The target is an ArsR-family regulatory protein from Actinomycetes, possibly a single domain of it.

Target sequence: MPEEVLAIINAIGNSARTEMLRHLSSRAMSTRELADAVGVEHSRILRHLAVLEDLDLVVADHPRGQRRGVGRVVLWTTNRKRVEELGRRWTDYATSRRPSSAAQD

The site spans strand residues such as Val59 and Thr77, loop residues including Ala28, Asp56, Asp61 and Leu75, and a helix carrying Lys81. The binder is a nanobody with three variable loops, CDR1 to CDR3, numbered sequentially along its chain.

Starting binder: QVQLVESGGGLVQPRGSLRLSCAASGFTDDILVMSWYRQAPGKEREMVSTIFVQTGSTNYSDSVKGRFTISRDNAKNTVYLHMNSLKPEDTAVYYCNARDSSSSPWGQGTQVTVSS

Structure prediction before any mutation:
Amino acid sequence: MPEEVLAIINAIGNSARTEMLRHLSSRAMSTRELADAVGVEHSRILRHLAVLEDLDLVVADHPRGQRRGVGRVVLWTTNRKRVEELGRRWTDYATSRRPSSAAQD
Amino acid sequence: QVQLVESGGGLVQPRGSLRLSCAASGFTDDILVMSWYRQAPGKEREMVSTIFVQTGSTNYSDSVKGRFTISRDNAKNTVYLHMNSLKPEDTAVYYCNARDSSSSPWGQGTQVTVSS
């Protein structure tokens, strides 16, 4: 199994992370807003965001190293194009199709 | 080569206005976030404003809300910072940041000086 197909399974095989991607696709949200919307503890939201960010599935308004400070609120959104790309690669693998090398946007 | 080119800085009187521009070129992936940061002498670099390219959502630091507006030209990978009601406290070097999936380069900065 290709590494990127396995990465998709590991990322979206979690219901909380999938719901986070859905919420973050509709608007930018803070970690507290996400915790409330998904109904999970704030510390778990932070761990889920780290997993998603390492796969480039979410993006923050502050670069790493710029997220700390008094009164600083970091907002997050889903990287929709990255989610679509990984979804296509998973689908191609699951259906024994060659990767879509000529895809147009 | 990836480039971020800032322009529009200068000397302005209090309550004046400026428009900063940042043109991005050479990115191989789609740009996801474009931001303005600033750094005054002896202070840490701080976020001023950010725009999420895919959604158009924006964020502002409390110190600039209601006075500054970020906008983007969708066709040109160019972000603007419209700065109104300028104060001496806004004096800083303003930096553009743009991020794609793999990189987060910074511009060289443009000086904004608001006379006291």

Every structure and outcome here comes from prediction, with nothing measured in a laboratory. Each candidate is compared with the parent sequence, the best design up to that point. Mutated residues always belong to the binder.

## Candidate 1: CDR2

Under tryptophan in place of Phe52, serine in place of Thr55 and glutamate in place of Asn59, predicted affinity moves sharply downward. No reliable pose emerges. In the parent, Phe52 rests against the target's Ala28, Val59, Ala60, Asp61, Leu75 and Thr77, while Thr55 hardly reaches the surface. Asn59 hydrogen-bonds to the target's Asp61, which glutamate might repel.

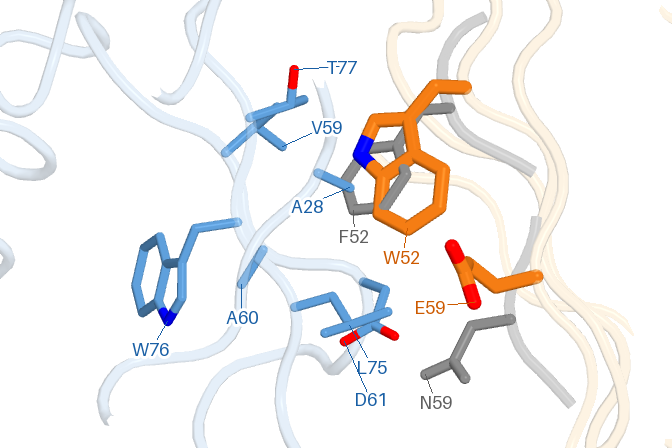
Tryptophan in place of Phe52 and glutamate in place of Asn59 near target Asp61 and Leu75, with old side chains gray, new ones orange and target residues blue. Only one of the repeated predictions is pictured each time, with dashes for its possible hydrogen bonds; the text counts only contacts that most of the models share.

## Candidate 2: CDR2

Following tryptophan in place of Phe52 and tyrosine in place of Gln54, the complex shows severely impaired predicted binding. Its arrangement is again uncertain. Gln54 normally hydrogen-bonds to the target's Asn79 and Arg80 backbone. Two bulkier side chains may disturb the loop's fit, though their effects cannot be separated.

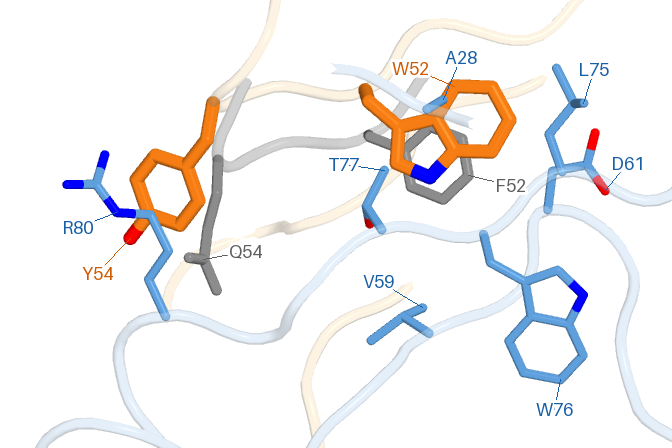
Tryptophan in place of Phe52 and tyrosine in place of Gln54, with target Leu75, Thr77 and Arg80.

## Candidate 3: CDR1 and CDR3

Within the binder, glutamine in place of Asp30, tyrosine in place of Leu32 and leucine in place of Asn97 greatly decrease predicted affinity. There is no dependable pose to inspect. Glutamine cannot keep Asp30's salt bridge with the target's Lys81, and tyrosine may be too large where Leu32 meets the target's Val59 and Asn79. Asn97 makes little contact.

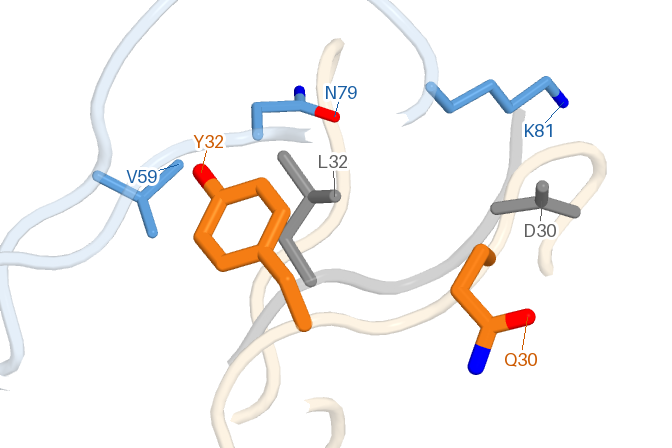
Tyrosine in place of Leu32 and glutamine in place of Asp30, with target Val59, Asn79 and Lys81.

## Candidate 4: CDR2 and CDR3

Under valine in place of Thr55, glutamine in place of Ser57 and proline in place of Ser101, computed affinity moves upward. Two glancing contacts become firmer: Val55 lies against the target's Arg27, and the longer Gln57 reaches its Ala28, adding a backbone hydrogen bond. Pro101 keeps serine's contact with the target's Asp56 and may stiffen CDR3. Credit belongs to the set, which becomes the parent sequence.

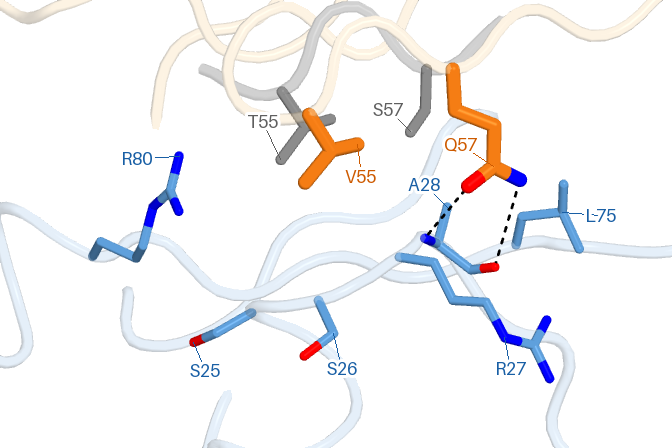
Valine in place of Thr55 and glutamine in place of Ser57, with target Arg27 and Ala28.

## Candidate 5: CDR1, CDR2 and CDR3

Following asparagine in place of Ser35, phenylalanine in place of Asn59 and tyrosine in place of Arg99, modelled binding is impaired. Asn35 gains a hydrogen bond to the target's Asp61 backbone, and Phe59 adds target Ala28 to its contact with Leu75. Tyr99 still meets the target's Val59 but loses arginine's contact with Pro63 and bond to the Ala60 backbone. The new contacts apparently do not compensate, and the parent stays.

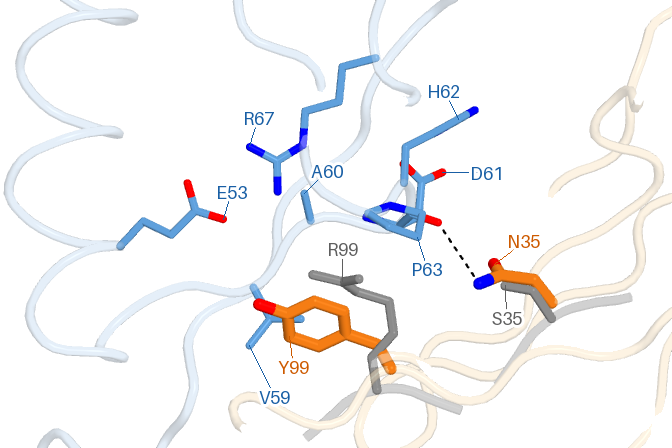
Tyrosine in place of Arg99 and asparagine in place of Ser35, beside target Val59 through Pro63.

## Candidate 6: CDR1, CDR2 and CDR3

Within the binder, asparagine in place of Leu32, alanine in place of Gln57 and asparagine in place of Pro101 leave predicted affinity about the same. Ala57 gives up the hydrogen bond to the target's Ala28. Asn32 loses contact with the target's Asn79, while Asn101 and Gln54 gain hydrogen bonds to it. Losses and gains may cancel, and the parent is retained.

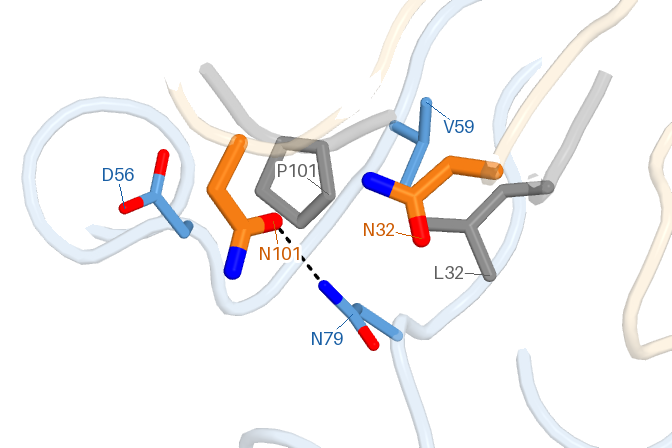
Asparagine in place of both Pro101 and Leu32, with target Asp56, Val59 and Asn79.

## Candidate 7: CDR1 and CDR2

Under serine in place of Asp30, valine in place of Phe52 and asparagine in place of Gln54, expected affinity falls steeply. The binder finds no convincing placement. Asp30 only brushes the target's Lys81 in this parent, so the other changes are likelier causes. Valine covers less surface than phenylalanine, and asparagine may fall short of the target's Arg80 backbone.

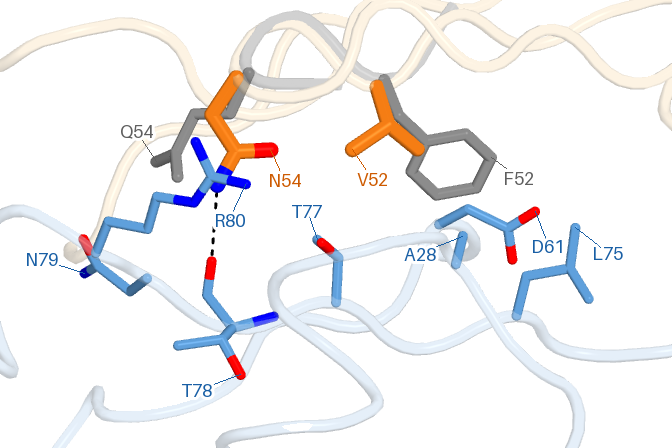
Valine in place of Phe52 and asparagine in place of Gln54, with target Leu75, Thr77 and Arg80.

## Candidate 8: CDR2 and CDR3

Following threonine in place of Val55, serine in place of Gln57 and aspartate in place of Pro101, predicted binding is much weaker. No trustworthy pose remains. The first two mutations restore starting residues that made only slight contact. Since the starting binder docks with them, suspicion falls on Asp101, which would put negative charge beside the target's Asp56.

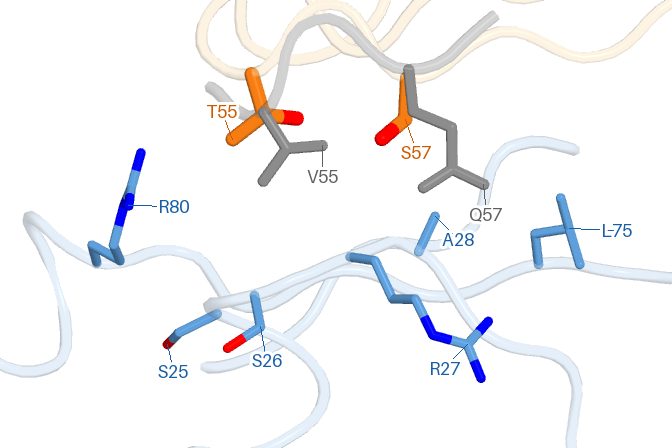
Threonine in place of Val55 and serine in place of Gln57, laid onto the parent's pose near target Arg27 and Ala28.

## Candidate 9: CDR1 and CDR2

Within the binder, isoleucine in place of Leu32 and leucine in place of Phe52 sharply decrease computed affinity. The pose is unresolved. Both mutations preserve hydrophobic character, so shape may matter: isoleucine branches closer to the backbone, and leucine lacks the flat ring that spans the target's Ala28, Asp61, Leu75 and Thr77.

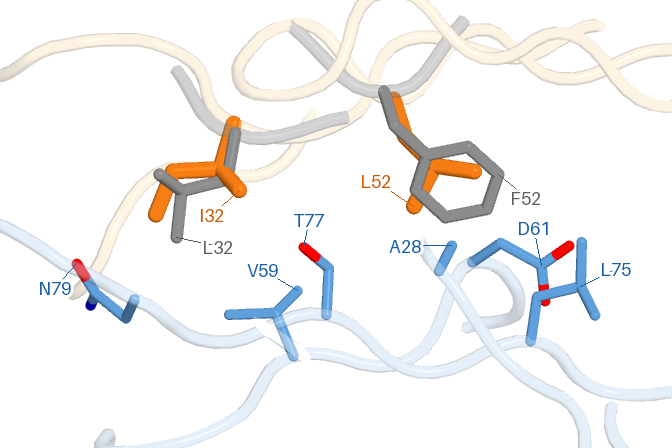
Leucine in place of Phe52 and isoleucine in place of Leu32, with target Val59, Leu75 and Thr77.

## Candidate 10: CDR3

Under lysine in place of Arg99, tyrosine in place of Ser102 and arginine in place of Ser104, predicted affinity moves strongly upward. Tyr102 hydrogen-bonds to the target's Glu85, where serine had no steady partner. Lys99 keeps contact with the target's Val59, losing the bond to its Ala60 but also an unfavorable closeness to its Arg67. Arg104 only grazes the target near Asp56.

The pose also shifts, letting framework Tyr37 and Glu44 hydrogen-bond to the target's Asp61 backbone and Gln66, respectively. The gain may therefore extend beyond the mutated loop. All three mutations enter the parent sequence.

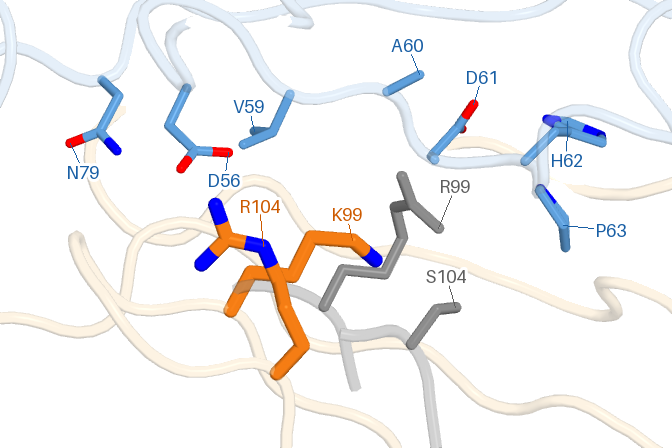
Lysine in place of Arg99 and arginine in place of Ser104, with target Asp56, Val59 and Pro63.

## Candidate 11: CDR2 and CDR3

Following leucine in place of Phe52, arginine in place of Gln57 and glycine in place of Tyr102, modelled binding is severely impaired. No clear pose survives. The ring at 52 and the side chain reaching the target's Glu85 disappear together, while Arg57 could bring positive charge near the target's Arg27. Any of these might contribute.

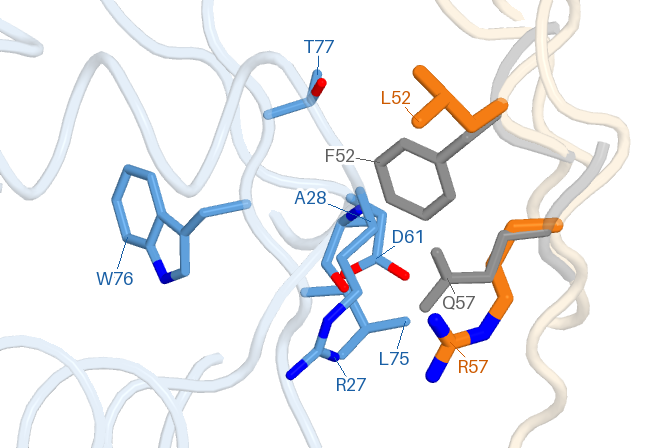
Leucine in place of Phe52 and arginine in place of Gln57, laid onto the parent's pose near target Arg27, Ala28 and Leu75.

## Candidate 12: CDR2

Within the binder, isoleucine in place of Val53 and asparagine in place of Gly56 increase predicted affinity. Neither position steadily touches the target before or after. Elsewhere, Tyr102 gains packing against the target's Glu85 and Gln54 loses a hydrogen bond to its Arg80. These contacts do not readily explain the result, though altered loop shape might. Both mutations are carried forward.

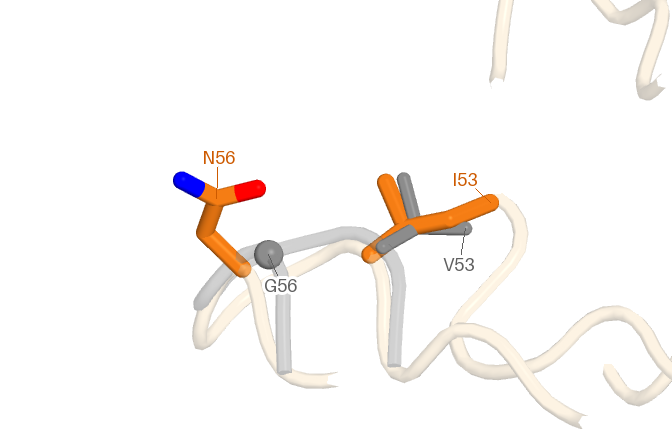
Isoleucine in place of Val53 and asparagine in place of Gly56, with no target residue close enough to draw.

## Candidate 13: CDR3

Under alanine in place of Pro101, arginine in place of Tyr102 and serine in place of Arg104, computed affinity drops steeply. In the current parent, Pro101 touches the target's Lys81 and bonds through its backbone to Asn79, Tyr102 holds the target's Glu85, and Arg104 forms a salt bridge with its Asp56. All these interactions are lost. Arg102 takes over the bridge but sits near the target's positive Arg82, apparently a poor exchange.

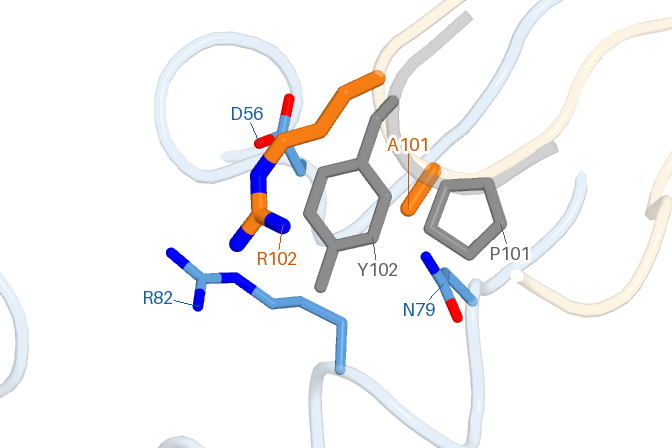
Arginine in place of Tyr102 and alanine in place of Pro101 near target Asp56, Asn79 and Arg82, with the old binder laid onto the new pose.

## Candidate 14: CDR1, CDR2 and CDR3

Following tryptophan in place of Asp29, valine in place of Asn59 and histidine in place of Asp100, expected binding is far weaker. Asp29's salt bridge with the target's Lys81 disappears, and neither Trp29 nor His100 finds a steady partner. Val59 still touches the target's Leu75, but its side chain cannot reproduce asparagine's hydrogen bonds to Asp61 and the Val73 backbone. Losing these polar links probably matters.

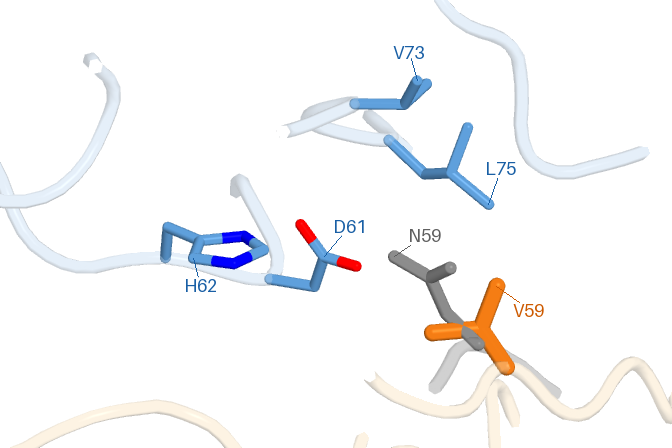
Valine in place of Asn59, with target Asp61, Val73 and Leu75.

## Candidate 15: CDR1 and CDR2

Within the binder, methionine in place of Leu32, leucine in place of Thr50 and histidine in place of Phe52 greatly decrease modelled affinity. The complex has no credible pose. Leu32 normally meets the target's Asn79 and Thr50 its Asp61, which leucine may crowd. Histidine keeps a ring at 52, but a smaller, more polar one that may suit the target's Leu75 poorly.

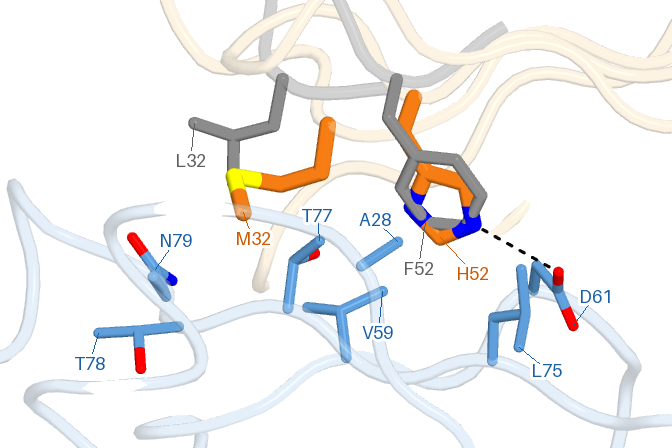
Histidine in place of Phe52 and methionine in place of Leu32, with target Asp61, Leu75 and Asn79.

## Candidate 16: CDR2 and CDR3

Under methionine in place of Phe52 and arginine in place of Tyr102, predicted affinity moves far downward. Met52 keeps the target's Asp61, Leu75 and Thr77 and adds Trp76, but loses Ala28. Arg102 makes no steady contact, although it could in principle pair with the target's Glu85. Hydrogen bonds from the framework to the target's Gln66 also vanish, suggesting a wider disturbance.

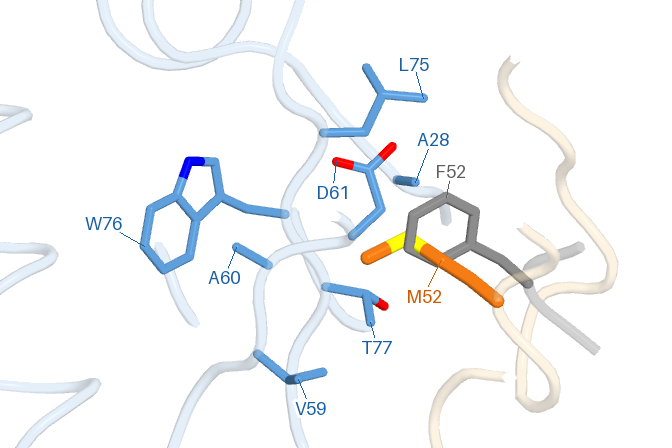
Methionine in place of Phe52, with target Ala28, Asp61, Leu75, Trp76 and Thr77.

## Candidate 17: CDR2 and CDR3

Following isoleucine in place of both Thr58 and Arg104, computed binding is impaired. Neither isoleucine holds a steady contact. Thr58 only skims the target's Leu75, so losing Arg104's salt bridge with the target's Asp56 is the likelier cause. Binder Glu44 also loses its bond to the target's Gln66.

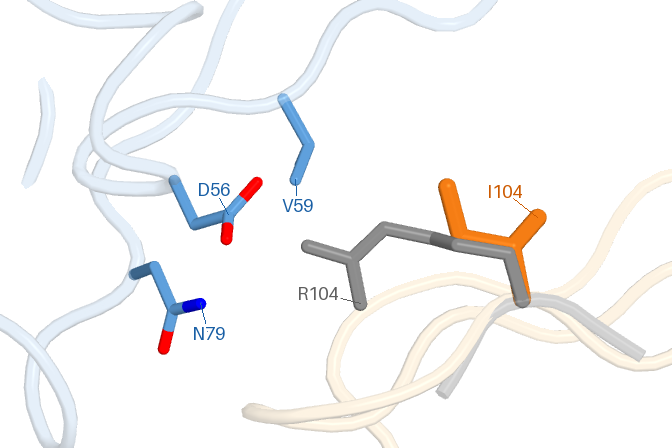
Isoleucine in place of Arg104, with target Asp56, Val59 and Asn79.

## Candidate 18: CDR1 and CDR2

Within the binder, asparagine in place of both Leu32 and Thr50, with isoleucine in place of Phe52, sharply decreases expected affinity. Asn50 gains a hydrogen bond to the target's Asp61, Asn32 trades target Asn79 for Val59, and Asp30 takes over Asp29's salt bridge. Ile52, however, loses the target's Ala28 and Thr77. Because Asn32 appeared in candidate 6 without an overall penalty, the reduced coverage at 52 is a plausible cause.

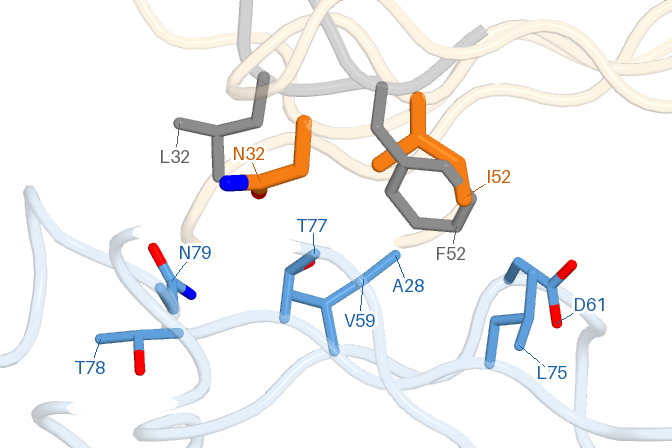
Isoleucine in place of Phe52 and asparagine in place of Leu32, with target Ala28, Val59, Leu75 and Thr77.

## Candidate 19: CDR2 and CDR3

Under tyrosine in place of Phe52, glycine in place of Asn59 and methionine in place of Tyr102, predicted affinity falls sharply. No dependable pose is found. Tyrosine adds only a hydroxyl at 52, but the accompanying mutations remove side chains that hydrogen-bond to the target's Asp61, Val73 and Glu85, so its own effect is unknown.

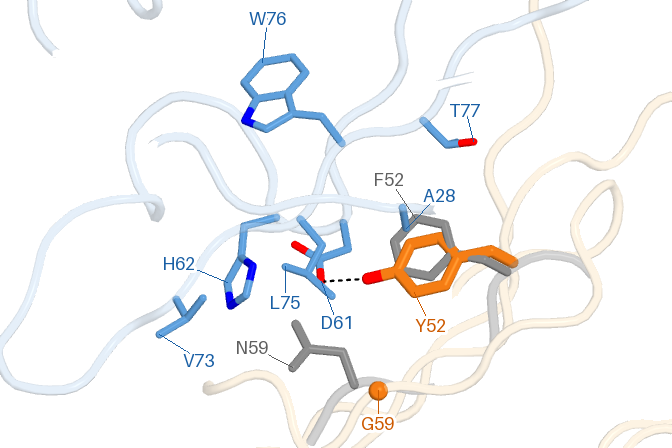
Tyrosine in place of Phe52 and glycine in place of Asn59, with target Asp61, Val73 and Leu75.

## What the target wants

Candidate 12 is the best design overall, combining its mutations with those of candidates 4 and 10. Its interface is confidently modelled, and its predicted binding is far better than the starting binder's.

Final binder: QVQLVESGGGLVQPRGSLRLSCAASGFTDDILVMSWYRQAPGKEREMVSTIFIQVNQTNYSDSVKGRFTISRDNAKNTVYLHMNSLKPEDTAVYYCNAKDPYSRPWGQGTQVTVSS

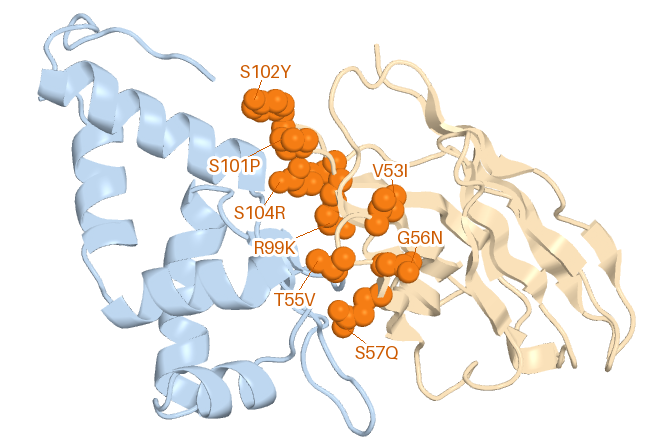
The final complex, with the target pale blue, the binder pale orange and side chains that differ from the start as orange spheres.

The predictions favor phenylalanine at binder position 52, spanning the target's Ala28, Asp61, Leu75 and Thr77. Every candidate replacing it fares far worse, although none changes it alone. Nearby, they favor asparagine at 59 for hydrogen bonds to the target's Asp61 and Val73, with valine at 55 and glutamine at 57 against its Arg27 and Ala28. Ile53 and Asn56 appear to help indirectly as a pair.

Around this center, the favored binder offers an acid at 29 to the target's Lys81, a positive side chain at 104 to its Asp56, and tyrosine at 102 to its Glu85. Lys99 and Pro101 complete the CDR3 contacts, while framework Tyr37, Glu44, Arg45 and Met47 engage the target's loop from Asp61 to Gln66.

The predictions caution against changing the shape at 52, trading Tyr102 for arginine, and giving up salt bridges or hydrogen bonds for hydrophobic bulk. More tentatively, they disfavor acids at binder positions 59 and 101, which face the target's aspartates.